# Mutating a minibinder against the GspS pilot lipoprotein

The starting design is a 69-residue helical minibinder modelled against GspS, the type II secretion system pilot lipoprotein of an unclassified Pantoea. Nothing here was tested at the bench: all structures and effects on binding are computed predictions.

Target: MKMTNRLRTCVFVFLATALSGCQQHPPAKTLQPQQLNQLSALVAGSNWTRDYCQRSDIPDQQTLMRGALGQAKTRGWNTAQIEPQMLSNAINQRYAALTKDNQTNAQKCAALNVAIAPFLSHMRG

Starting design: SEEERERQLEALIALINRLYEALREQGEDDEDALWRAMMIAVEIIVSNLGIGDLSEEMRRLREEPEELQ

The binder's second helix lays Trp35, Met38, Met39 and Val42 on a largely hydrophobic target surface. On either side, its Glu31 and Asp32 form salt bridges with target Arg75, and its Glu43 forms one with target Arg94. The first helix rests on target Ala110, Ala111 and Val114.

Each mutant is compared with the parent sequence, the best design up to that point. Residues belong to the binder unless labelled as the target's.

## Asp32Leu, Leu49Tyr, Gln69Glu

With leucine in place of Asp32, tyrosine in place of Leu49 and glutamate in place of Gln69, the mutant scores far below the parent sequence. The model cannot place it reliably. Leucine cannot keep the salt bridge to target Arg75, and tyrosine may crowd the loop's seat against target Leu98 and Leu112.

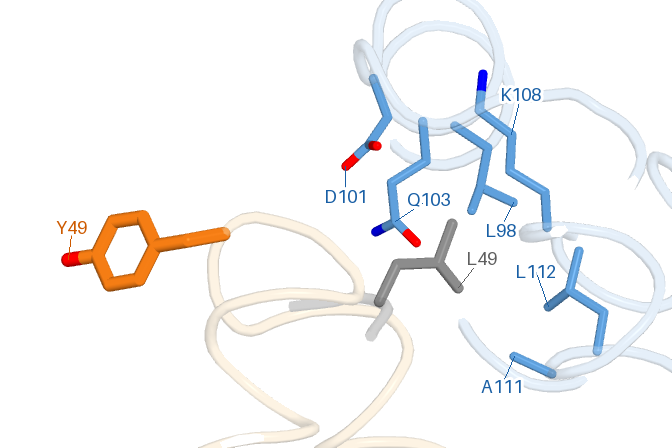
Leu49Tyr laid onto the earlier pose near target Leu98 and Leu112, with the old side chain gray, the new one orange and target residues blue. Each close-up shows one of several predicted models, with close polar atoms joined by dashes; some don't hold up in repeat predictions, and the text doesn't count them.

## Met39Leu, Ile45Val, Leu49Gly

Leucine in place of Met39, valine in place of Ile45 and glycine in place of Leu49 are together predicted to be beneficial, and are carried forward. Leu39 keeps target Gln38 and Leu42 and picks up target Trp77, while Val45 trades target Ala115 for Leu112. Gly49 gives up the loop's packing. More compact side chains may let the helix settle into its shifted pose.

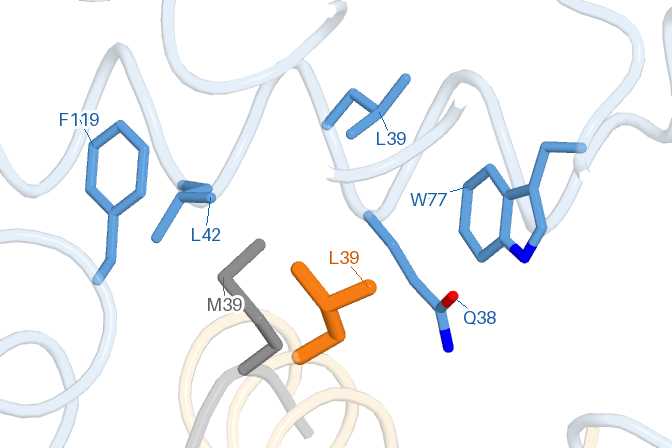
Met39Leu among target Gln38, Leu42, Trp77 and Phe119.

## Leu12Lys, Arg24Ala, Asn48Asp, Leu68Trp

Lysine in place of Leu12, alanine in place of Arg24, aspartate in place of Asn48 and tryptophan in place of Leu68 prove strongly deleterious in the model. Only Leu12 had been packing, against target Ala111 and Val114, and lysine loses both. A charge probably suits this nonpolar patch poorly.

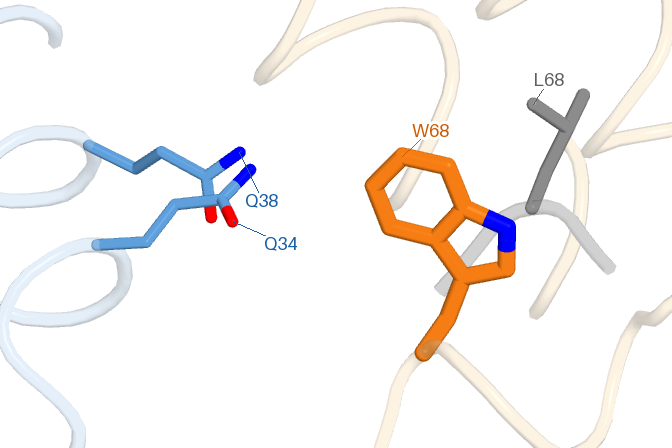
Leu68Trp near target Gln34 and Gln38, with the old binder laid onto the new pose.

## Leu12His, Val42Trp, Val46Gln

Putting histidine in place of Leu12, tryptophan in place of Val42 and glutamine in place of Val46 scores far below the parent sequence. No dependable complex emerges. Val42 had nestled among target Ala41, Leu42, Ala115 and Ile116, where an indole probably cannot fit. The other two mutations make nonpolar contact positions polar.

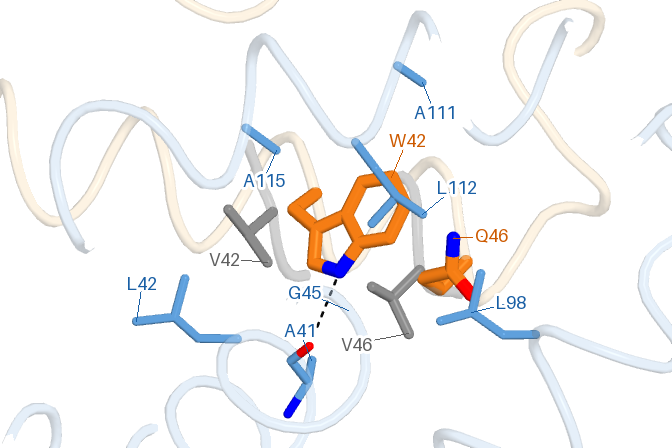
Val42Trp and Val46Gln beside target Ala41, Leu42 and Ala115.

## Tyr20Arg, Ala22Arg, Leu68Tyr

Arginine in place of both Tyr20 and Ala22, with tyrosine in place of Leu68, is predicted to be neutral, so the parent sequence stays. The pose moves, but none of these positions holds a lasting target contact before or after.

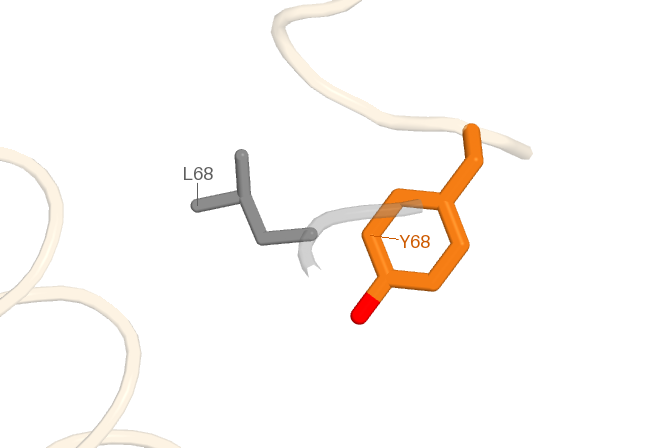
Leu68Tyr with the old binder laid onto the new pose and no target residue close enough to draw.

## Glu21Met, Arg24Tyr, Glu31Gly, Arg36Trp

This mutant has methionine in place of Glu21, tyrosine in place of Arg24, glycine in place of Glu31 and tryptophan in place of Arg36, and scores below the parent sequence. Trp36 gains packing on target Trp77, but Gly31 surrenders a salt bridge to target Arg75 and may loosen the helix. Positions 21 and 24 stay off the interface.

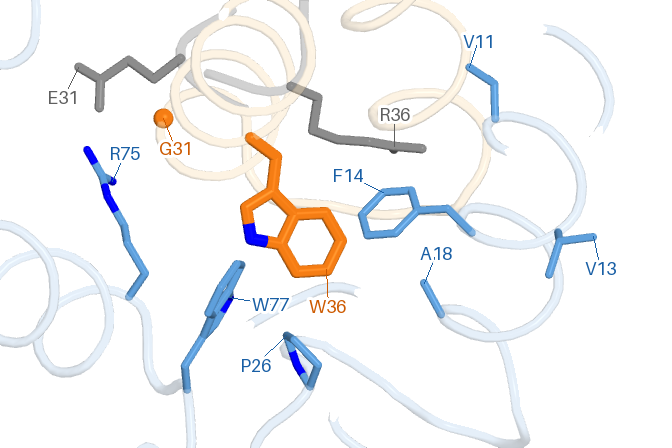
Arg36Trp and Glu31Gly near target Arg75 and Trp77.

## Ile16Arg, Asp29Ser, Ile40Thr, Asn48Gly

Arginine in place of Ile16, serine in place of Asp29, threonine in place of Ile40 and glycine in place of Asn48 score above the parent sequence, and all are kept. These positions at most graze the target, so their contacts do not explain the gain. The shifted pose may contribute, bringing Leu9 onto target Ala111 and Ile13 onto target Val114.

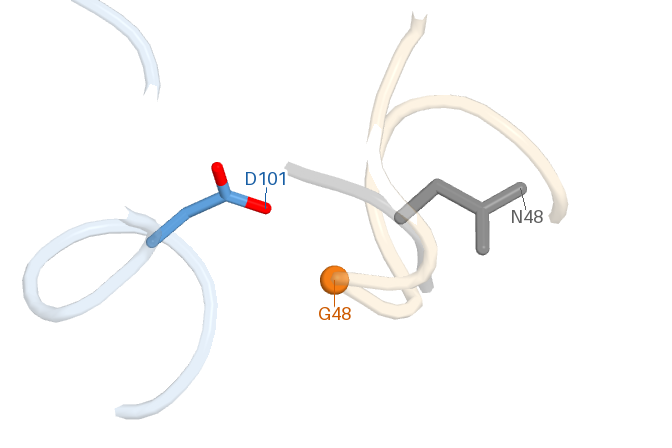
Asn48Gly beside target Asp101.

## Asp32Trp, Ser47Gln, Ile51Leu

Tryptophan in place of Asp32, glutamine in place of Ser47 and leucine in place of Ile51 are predicted to be deleterious. Trp32 packs on target Pro26, Arg75 and Trp77, but that may not repay its lost salt bridge. Gln47 only brushes target Asp101, while Leu51 adds contact with target Gln103.

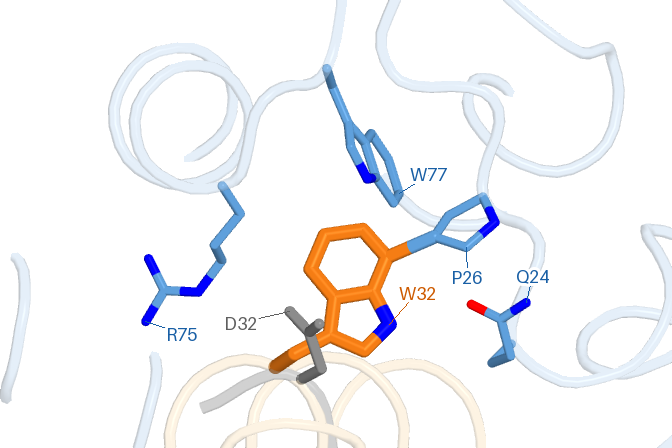
Asp32Trp near target Pro26, Arg75 and Trp77, with the old binder laid onto the new pose.

## Leu9Met, Trp35Phe, Arg36His

With methionine in place of Leu9, phenylalanine in place of Trp35 and histidine in place of Arg36, the design scores below the parent sequence. The smaller ring at 35 loses target Leu39, Leu42 and Trp77, suggesting it underfills the site. His36 gains a hydrogen bond to target Arg75, and Met9 exchanges target Ala111 for Val114.

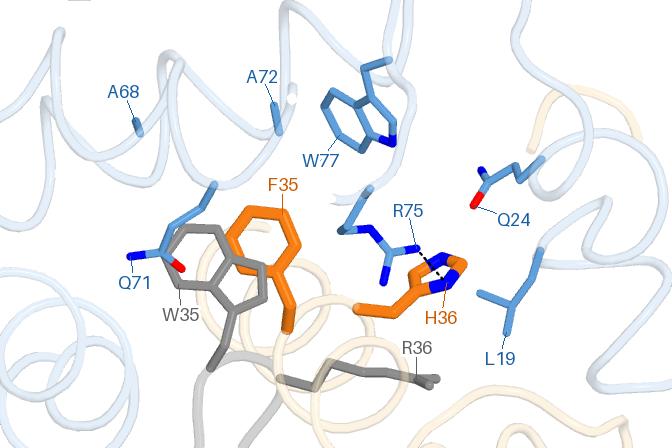
Trp35Phe and Arg36His beside target Gln71, Ala72, Arg75 and Trp77.

## Gln8Arg, Leu34Ala, Ile51Pro

Arginine in place of Gln8, alanine in place of Leu34 and proline in place of Ile51 are predicted to be beneficial, giving a new parent sequence. The longer Arg8 packs on target Gln107, which glutamine had come to only skim. Pro51 leaves target Ala111 but may reshape the loop, as Val45 gains a backbone hydrogen bond to target Gln103. Position 34 remains out of contact.

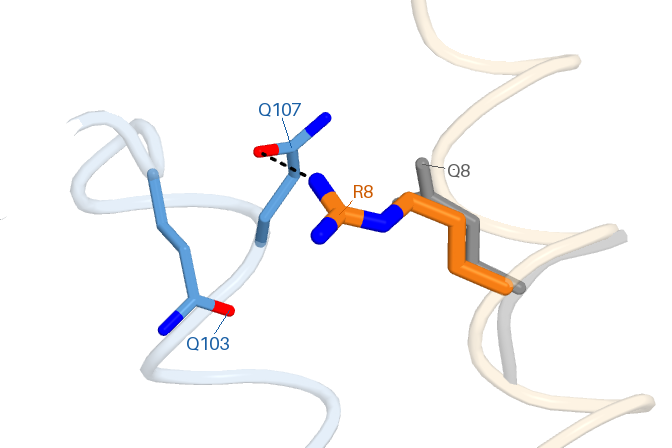
Gln8Arg near target Gln103 and Gln107.

## Arg5Lys, Arg8Lys, Ile13Phe, Val45Ile

Lysine in place of both Arg5 and Arg8, phenylalanine in place of Ile13 and isoleucine in place of Val45 score about level with the parent sequence and are not kept. Both lysines make less contact, and Ile45 lacks the hydrogen bond to target Gln103. Phe13 may compensate by spreading across target Ala111, Val114 and Ala115.

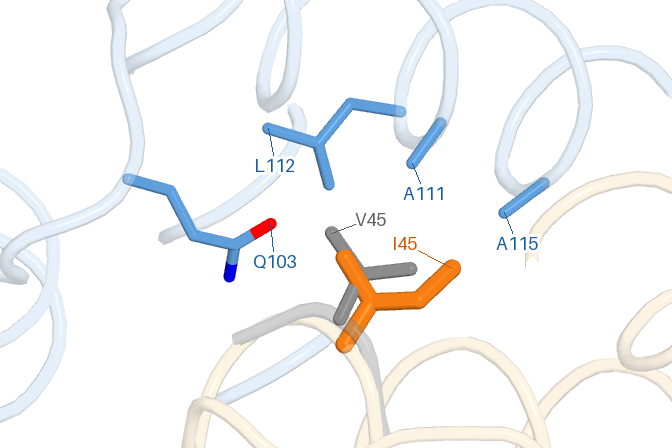
Val45Ile beside target Gln103, Ala111 and Leu112.

## Glu4Asn, Glu31Asp, Glu43Asp, Val46Lys

The model finds asparagine in place of Glu4, aspartate in place of both Glu31 and Glu43, and lysine in place of Val46 deleterious. Lys46 leaves target Ala41 and brings a positive charge close to target Arg94, a likely repulsion. Asp43 still pairs with that arginine, and Asp31 takes over the bridge to target Arg75 from Asp32. Position 4 stays marginal.

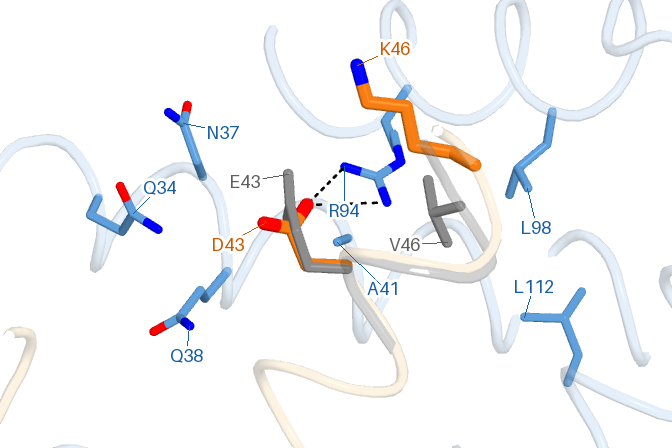
Val46Lys and Glu43Asp near target Ala41 and Arg94.

## Ser29Arg, Glu31Pro, Val42Ile

A mutant with arginine in place of Ser29, proline in place of Glu31 and isoleucine in place of Val42 scores far below the parent sequence. Pro31 nearly loses target Arg75, and Arg29 makes no lasting contact. Ile42 adds target Ile116, yet the pose shifts and Arg5 loses its packing. Extra bulk at 42 or an altered helix start could be responsible.

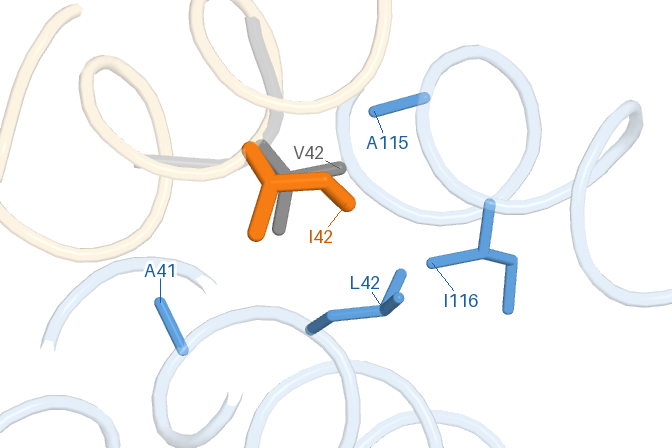
Val42Ile among target Ala41, Leu42, Ala115 and Ile116.

## Leu9Lys, Leu12His, Asp32Glu, Leu39Phe

Lysine in place of Leu9, histidine in place of Leu12, glutamate in place of Asp32 and phenylalanine in place of Leu39 are predicted to be strongly deleterious. Lys9 brings charge to target Val114, and His12 scarcely reaches target Ala111. Glu32 preserves its salt bridge. Phe39 touches more of the target but may crowd Trp35, which loses target Leu39 and Ala72.

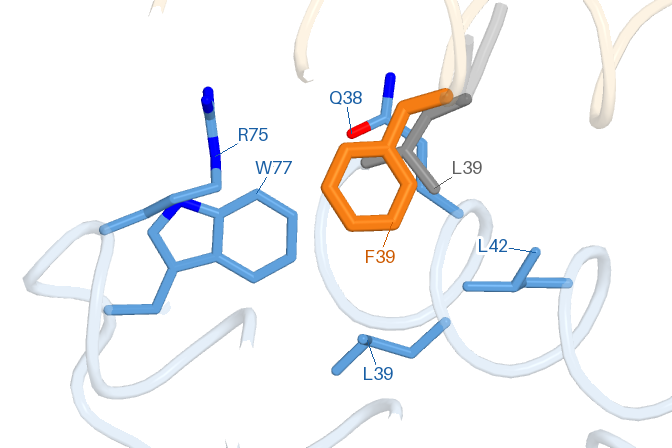
Leu39Phe among target Leu39, Leu42, Arg75 and Trp77.

## Glu43His, Ser47Asp, Gly49Arg

Histidine in place of Glu43, aspartate in place of Ser47 and arginine in place of Gly49 come out neutral in the prediction, leaving the parent sequence unchanged. The salt bridge to target Arg94 moves from position 43 to Asp47, which may explain the tie. His43 packs on target Asn37, Gln38 and Ala41, while Arg49 finds no steady partner.

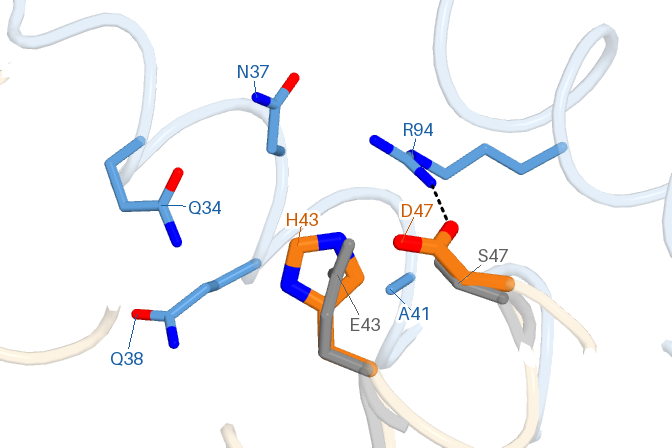
Glu43His and Ser47Asp near target Asn37, Gln38 and Arg94.

## Val42Met, Ser47Glu, Gly49Thr

With methionine in place of Val42, glutamate in place of Ser47 and threonine in place of Gly49, the mutant scores below the parent sequence. Glu47 pairs with target Arg94 as Glu43 lets go, and Thr49 stays clear of the target. Met42 reaches target Leu112 and Ile116, but its bulk may displace the helix, since Val45 loses its hydrogen bond.

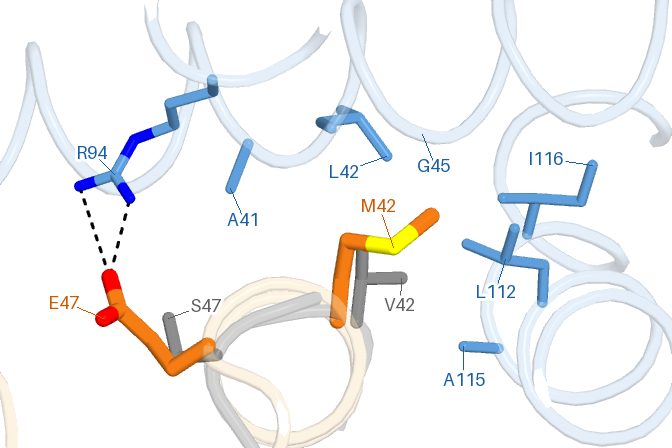
Val42Met and Ser47Glu near target Leu42, Arg94 and Ile116, with the old binder laid onto the new pose.

## What this target wants from a binder

The best design carries Arg8, Arg16, Ser29, Ala34, Leu39, Thr40, Val45, Gly48, Gly49 and Pro51. It scores far above the start, with a confidently predicted interface.

Final design: SEEERERRLEALIALRNRLYEALREQGESDEDAAWRAMLTAVEIVVSGGGPGDLSEEMRRLREEPEELQ

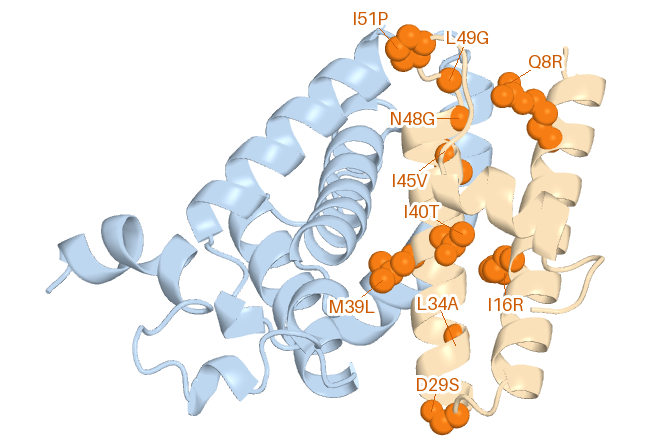
The final complex, with the target pale blue, the binder pale orange and side chains that differ from the start as orange spheres.

Mutations always came in groups, so preferences at single positions are inferences. The predictions favor a hydrophobic core sized to fit: large Trp35 against target Ala72 and Trp77, Met38 on target Pro118 and Phe119, medium Leu39, and small valines at 42, 45 and 46. On the first helix they favor nonpolar residues at 9, 12 and 13 over target Ala111 and Val114. At the edges they favor an acid at 32 for target Arg75, and one at 43 or 47 for target Arg94.

They disfavor polar residues at 12, anything larger than valine at 42, a smaller ring at 35, and a positive charge at 46 beside target Arg94.